# Fitting a helical minibinder to an MBG domain

How does a helix get a grip on exposed β-strands? The site we are looking at mixes amides and carboxylates with small patches of hydrocarbon. Its polar groups already have water as a partner, so a binder that covers them has to offer something comparable in return.

Our target comes from an MBG domain-containing protein of Gammaproteobacteria: VSGNYDLAYQGNNLTITKALLNVIADGKTKVYGDADPSLIYQVSGLKNGDSAGSILTGGLNRDAGENVGVYGINQGVLVLTSGNYDLAYQGNDLTITKALLNVFA

We start from this 80-residue minibinder: NDSSSGSGSPEEEEQDAINKKKVKIMRKQFQKAKSKKQMIKRLKNALKTEKILLKHGMSKKSQKLFAELKLEMLKKIAAQ

Modelled complex:
């Protein structure tokens, strides 16, 4: 190795940024008086063999109310357990429809 | 060999389909809003979603879908 030269090193850093995780709640319907259906969501954008169950915990909730109407399905306590993702949540609606009432004379 | 005017990658096309579905849901929810306060809540949710999607690279097609939705929301809110 010659003493006539100095080595100059110019390194760059690798930056790892978060992946996008899309979560979309399913729309749901029930008849007035029925129990609520399960609140379900669909996931896309999982990386490196991750599963939804490994990087999400908690669950959805919905706006309160039991009368006929439209109620938002909210992210609720559904949260990431992984720092490797950004979560893009899109809600949907629970629709409560009128019950049938038979009237006999 | 046919030259085709292809557009985005398969990953971009998949994300565009997801974004189109989100915009459809957002529009439905906005159309059902009963008050100016609810309309503003829907606009805020759309803006939050768009911000995250832009951070991750949003196609020109998806950007147009969100721009059209936002304009629709702003016009209706202003008319209240």
């Amino acid at each position: 190795v010659s003493g006539n030269y100095d080595l100059a090193y110019q390194g760059n850093n690798l930056t790892i940024t978060k992946a996008l995780l899309n979560v979309i709640a399913d729309g749901k319907t029930k008849v007035y008086g029925d129990a609520d259906p399960s609140l379900i969501y669909q996931v896309s954008g999982l990386k490196n063999g991750d599963s939804a169950g490994s990087i999400l915990t908690g669950g959805l909730n919905r706006d309160a109310g039991e009368n006929v109407g439209v109620y938002g399905i909210n992210q609720g306590v559904l949260v990431l357990t992984s720092g490797n993702y950004d979560l893009a949540y899109q809600g949907n609606d629970l629709t409560i429809t009128k019950a049938l009432l038979n009237v006999f004379a | 060999n046919d030259s085709s005017s292809g557009s985005g990658s398969p990953e971009e096309e998949e994300q565009d389909a997801i974004n189109k579905k989100k915009v459809k849901i957002m529009r439905k929810q906005f159309q059902k809003a009963k008050s100016k306060k609810q309309m503003i809540k829907r606009l805020k949710n759309a803006l939050k979603t768009e911000k995250i999607l832009l951070k991750h690279g949003m196609s020109k097609k998806s950007q147009k879908l969100f721009a059209e939705l936002k304009l629709e929301m702003l016009k209706k809110i202003a008319a209240q």

Every structure and binding outcome here is a computational estimate, and none has been measured. In each round, a script makes one or more replacements in the working design, meaning the best binder so far.

## The central strand and the Asp86 end

We begin with p.Ile25Val, in the binder's first helix, where isoleucine rests against target Gln90 and Asn92. The variant ranks worse, so we keep isoleucine. Valine reaches the same partners, and binder Glu11 gains a salt bridge to target Lys47. The contacts don't explain the drop, though the smaller side chain may bury less surface.

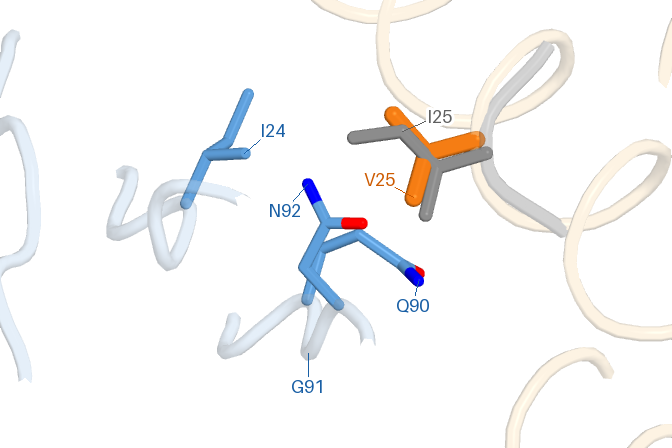
Here is p.Ile25Val, old side chain gray and new one orange, with target Ile24, Gln90, Gly91 and Asn92 in blue. Each close-up shows one of several predicted models, with close polar atoms joined by dashes; the discussion ignores those that don't recur across predictions.

Round two takes us to the second helix with p.Lys55Arg, where lysine forms a salt bridge with target Asp86. This is predicted to be harmless, but without a gain it is not adopted. Arginine makes the same bridge, which suggests that either cation serves.

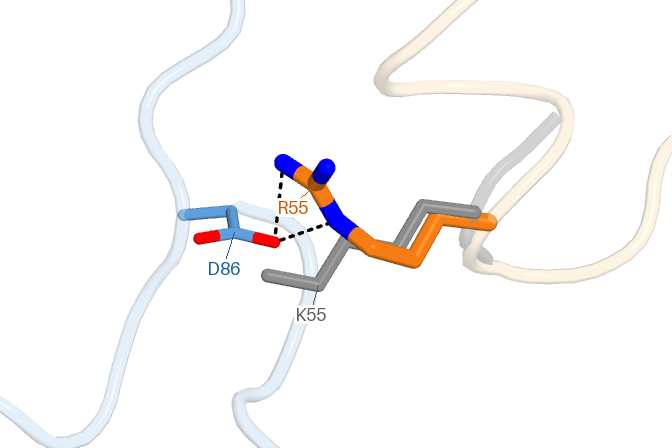
The replacement p.Lys55Arg appears beside target Asp86.

Next door is p.His56Arg. The histidine lies against target Ala19, Leu20 and Asp86, and hydrogen-bonds to that aspartate. The variant underperforms badly in silico, and histidine stays. Arginine pairs with Asp86, touches Leu20 and bonds to the target's Lys18 backbone, but leaves Ala19, while binder Lys22 and Gln29 lose hydrogen bonds. Perhaps accommodating the longer side chain shifts the whole interface.

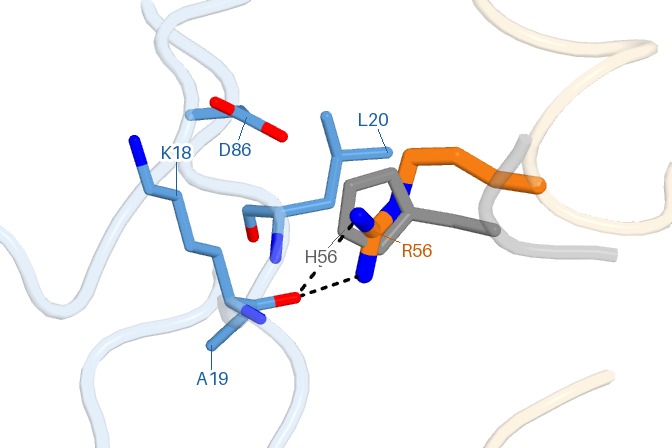
Target Lys18, Ala19, Leu20 and Asp86 surround p.His56Arg.

## The face of the first helix and its neighbours

Round four is p.Lys21Asn/p.Ile25Tyr/p.Gln29His. The lysine touches target Ile24 and the isoleucine Gln90 and Asn92, while the glutamine hydrogen-bonds to Gln90, Asp93 and the Asn92 backbone. The combination ranks far worse and is dropped. Tyrosine picks up bonds to Asp93 and the Asn92 backbone, but the asparagine and histidine only graze the target. We cannot assign the loss to any one replacement.

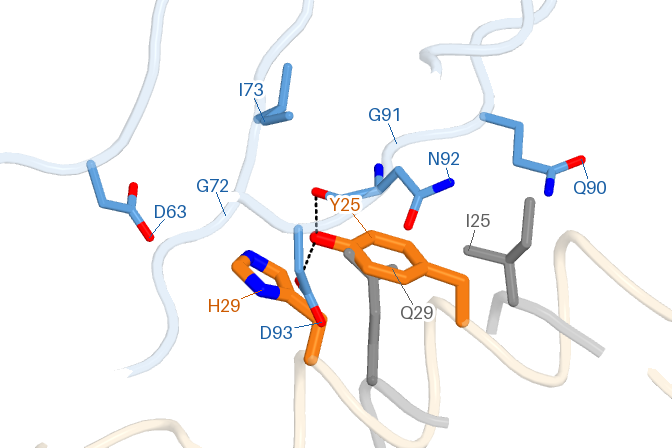
We see p.Ile25Tyr/p.Gln29His with target Asp63, Gly72, Ile73 and Gln90 through Asp93.

Now consider p.Lys22Leu/p.Lys32Arg/p.Leu53Pro. Binder Lys22 lies across target Asn22, Ile24 and Gln90, bonding to Asn22 and the Ala88 backbone. Binder Lys32 meets target Val70 and Asp93, and binder Leu53 touches target Leu20. By the model, this variant is far less likely to bind, and we discard it. No reliable bound arrangement emerges. Proline, which lacks the backbone NH a helix uses, is a natural suspect, but it is not tested alone.

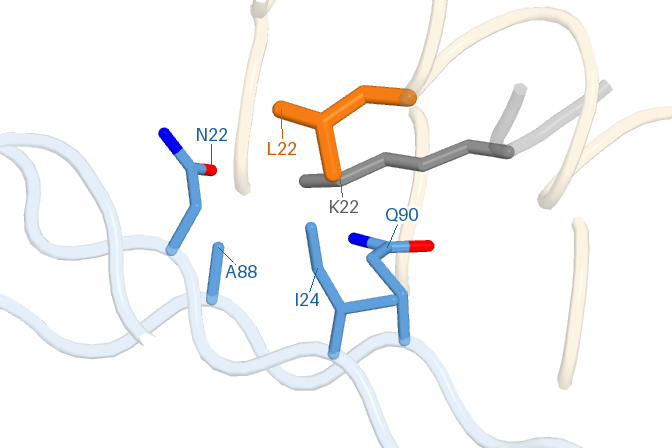
This view places p.Lys22Leu among target Asn22, Ile24, Ala88 and Gln90.

In round six, p.Ile18Phe changes a side chain that leans on target Asn22. The replacement is predicted to be very harmful, so isoleucine remains. The ring actually touches more of the target, adding Ile24, Gln42, Val43 and Ser44, while binder Lys32 slips off target Val70. These contacts offer no clear explanation, and they remind us that a wider footprint need not be a better fit.

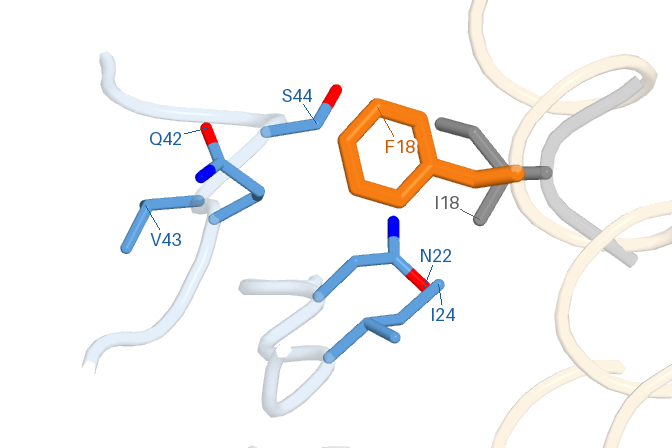
Around p.Ile18Phe are target Asn22, Ile24, Gln42, Val43 and Ser44.

Then comes p.Gln15Glu/p.Lys22Gln/p.Ile25Asn. The original glutamine and lysine both hydrogen-bond to target Asn22, and the isoleucine covers Gln90 and Asn92. Predicted binding is much weaker, and the set is rejected. Binder Gln22 still meets target Gln90, but the other new side chains hardly reach the surface, and binder Ile18, Lys21 and Met26 lose their packing. Together, the replacements may leave this face too polar.

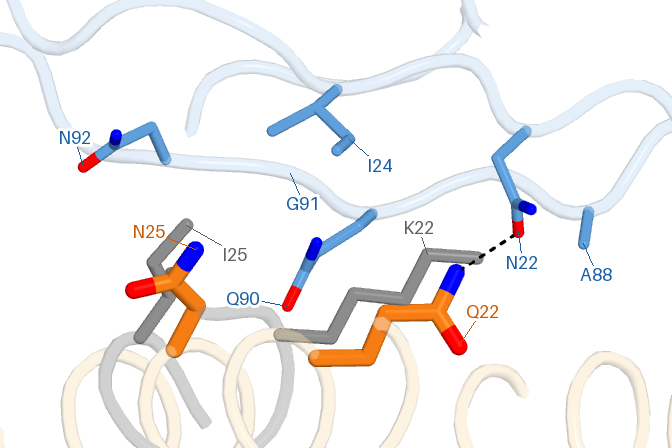
The pair p.Lys22Gln/p.Ile25Asn is drawn with target Asn22, Ile24, Ala88 and Gln90 through Asn92.

## From Ala88 to Asp93

Round eight, p.Ile52Leu, swaps isomers at a second-helix position over target Ala88. The ranking hardly moves, and the working design stands. Leucine keeps Ala88 and adds target Leu20 and Asp86, but binder Leu53 loses Leu20 and some first-helix hydrogen bonds disappear. Gains and losses plausibly cancel.

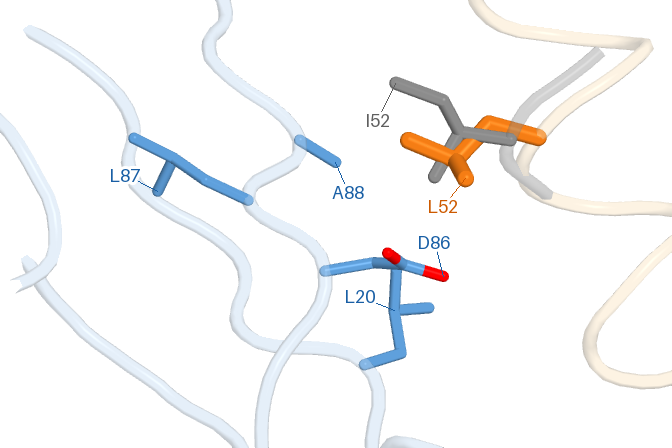
Target Leu20, Asp86, Leu87 and Ala88 frame p.Ile52Leu.

What about p.Gln29Arg? Recall that this glutamine bonds to target Gln90, Asp93 and the Asn92 backbone. The variant outperforms its parent in silico and becomes the working design. Arginine preserves the backbone bond, lies along target Gly91 through Asp93, and forms a salt bridge with Asp93. The likely benefit is a hydrogen-bond donor that also complements the carboxylate's charge.

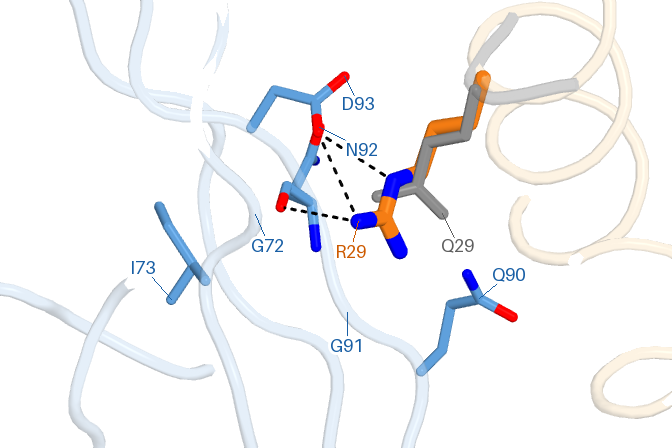
Here p.Gln29Arg faces target Gly72, Ile73 and Gln90 through Asp93.

On that background we try p.Gln15His/p.Lys32Met/p.His56Met. The old residues make polar links to target Asn22, Asp93 and Asp86 respectively, and binder His56 now also bonds to the target's Lys18 backbone. The trio ranks worse and is set aside. Those links all vanish, although binder Met32 still touches target Val70, and Met56 touches target Leu20 and Asp86. Lost polar pairing is a reasonable explanation, but we cannot separate the contributions.

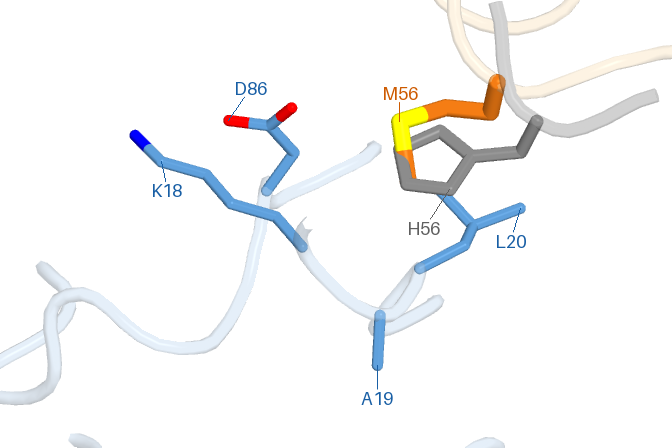
The replacement p.His56Met is shown with target Lys18, Ala19, Leu20 and Asp86.

## The patch around Ile24 and Gln90

Round eleven is p.Lys21Val, at a lysine resting on target Ile24. Predicted binding is essentially unchanged, so lysine stays. Valine only brushes Ile24, suggesting that this particular contact contributes little.

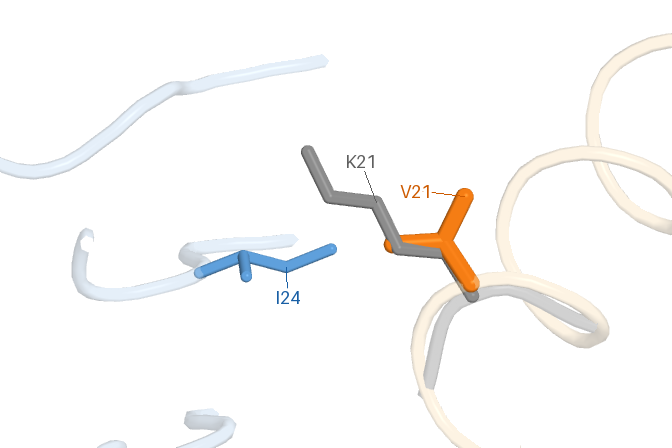
Target Ile24 is drawn next to p.Lys21Val.

One helical turn along, p.Ile25His replaces the isoleucine that now sits on target Gln90. The variant ranks far worse and is not kept. The model cannot place it on the target with confidence. Possibly a flat, polar ring is a poor substitute for branched hydrocarbon here.

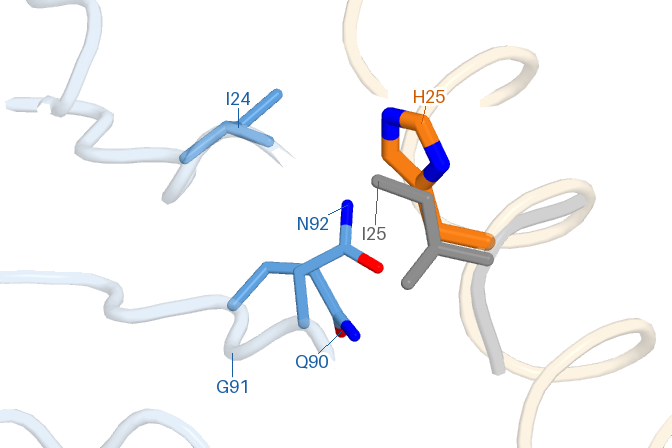
We see p.Ile25His with target Ile24, Gln90, Gly91 and Asn92.

With p.Lys22Ile, we change a lysine that bonds to target Asn22 and stretches across Ile24 and Gln90. This is predicted to be helpful, and we carry it forward. Isoleucine gives up Asn22 but keeps Ile24 and Gln90. Meanwhile, binder Thr49 gains a hydrogen bond to the target's Tyr89 backbone, and binder Ile52 reaches target Leu87. A compact nonpolar group may let both helices settle better. Leucine appeared here only alongside other replacements, so round five does not contradict that reading.

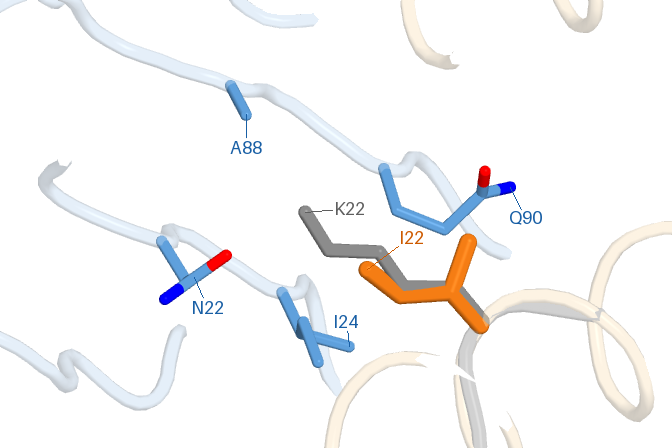
Around p.Lys22Ile lie target Asn22, Ile24, Ala88 and Gln90.

## The periphery and the Gln90 to Asp93 stretch

Round fourteen, p.Ser59Thr, alters a loop residue with no lasting target contact. It ranks about the same and is not adopted. Threonine finds no partner either. Binder Lys32 loses its bridge to target Asp93, which hints that this bridge is dispensable.

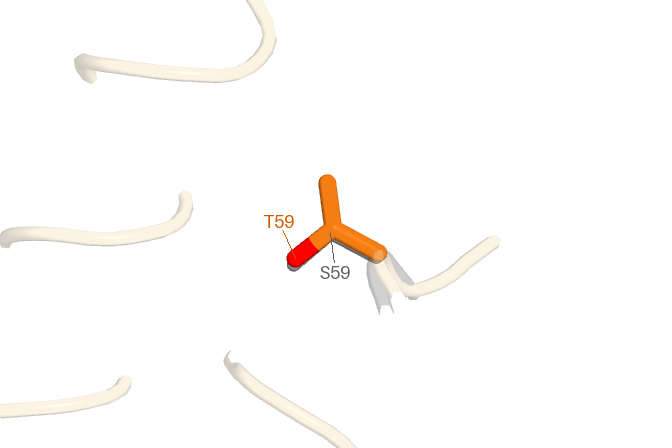
The replacement p.Ser59Thr has no target residue near enough to draw.

Next is p.Arg29Trp, at the arginine that runs along target Gly91 and Asn92 and pairs with Asp93. By the model, binding becomes far less likely, so arginine stays. Tryptophan touches target Gly72, Gly91 and Asn92 and hydrogen-bonds to Asp93, but the salt bridge and the Asn92 backbone bond are gone. Aromatic surface apparently cannot make up for them.

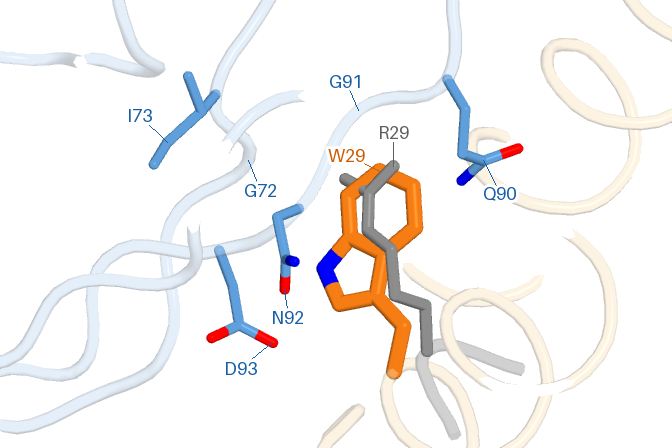
Target Gly72, Ile73 and Gln90 through Asp93 accompany p.Arg29Trp.

We return to the isoleucine over target Gln90 with p.Ile25Ser. It underperforms severely in silico and is discarded. Yet serine still touches Gln90, and hydrogen-bonds to both it and the target's Gly91 backbone. Taken with valine and histidine, this suggests that the position needs well-shaped nonpolar bulk, and that the new bonds merely replace ones to water.

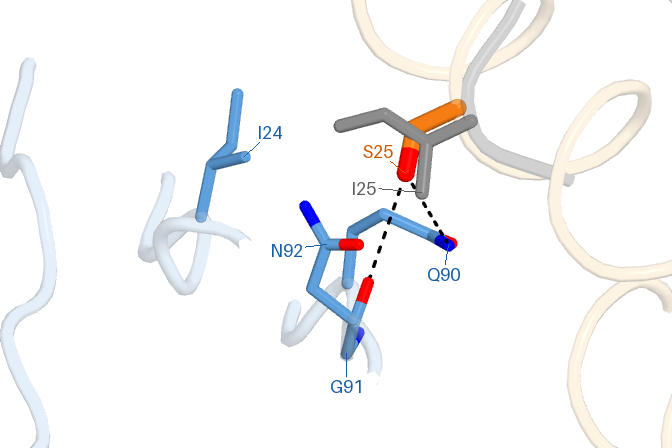
This view shows p.Ile25Ser beside target Ile24, Gln90, Gly91 and Asn92.

Round seventeen is p.Met26Ser/p.Ser35Thr/p.Glu50Val. The first-helix methionine touches target Gln90, while the loop serine and second-helix glutamate have no consistent target partner. Predicted binding is stronger, and all three replacements are kept. Binder Ser26 scarcely reaches Gln90, the other two remain off the interface, and binder Lys21 and Lys32 let go of target Ile24 and Asp93. The contacts don't account for the gain, and no single replacement can claim it.

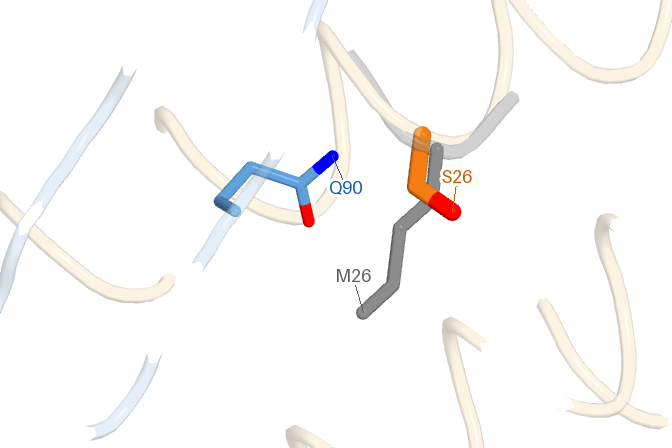
Here p.Met26Ser appears with target Gln90.

## The whole interface

That variant is our overall best. It carries p.Lys22Ile/p.Met26Ser/p.Gln29Arg/p.Ser35Thr/p.Glu50Val, ranks far better than the start, and has a confidently predicted interface.

Its sequence is: NDSSSGSGSPEEEEQDAINKKIVKISRKRFQKAKTKKQMIKRLKNALKTVKILLKHGMSKKSQKLFAELKLEMLKKIAAQ

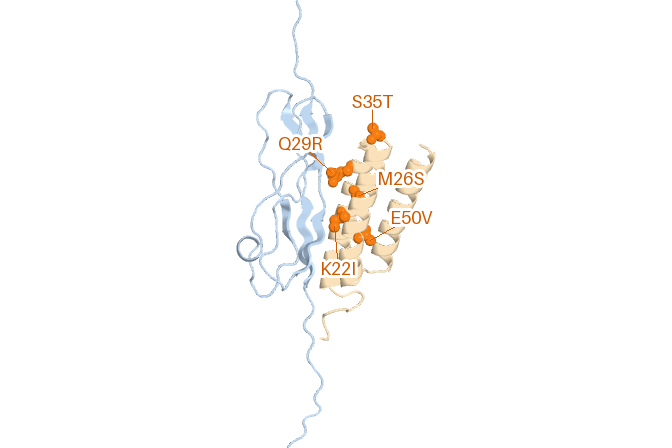
The final complex has the target in pale blue and the binder in pale orange, with side chains changed from the start as orange spheres.

So what does this target want? On the binder's first helix, the predictions favor isoleucines at 22 and 25 to cover the target's Ile24 and Gln90, and arginine at 29 to engage target Asp93 and the Asn92 backbone. Binder Gln15 and Ile18 meet target Asn22.

On the second helix, they favor histidine at 56, between target Leu20 and Asp86, with lysine or arginine at 55 facing that same carboxylate. Aliphatic side chains at 52 and 53 cover target Leu20, Leu87 and Ala88, while binder Thr49 bonds to the target's Tyr89 backbone.

The predictions argue against smaller or polar residues at binder position 25, large aromatics at 18 and 29, arginine at 56 and, less certainly, proline within the second helix. On this surface, they reward a side chain of suitable shape and charge more than one that simply adds contacts.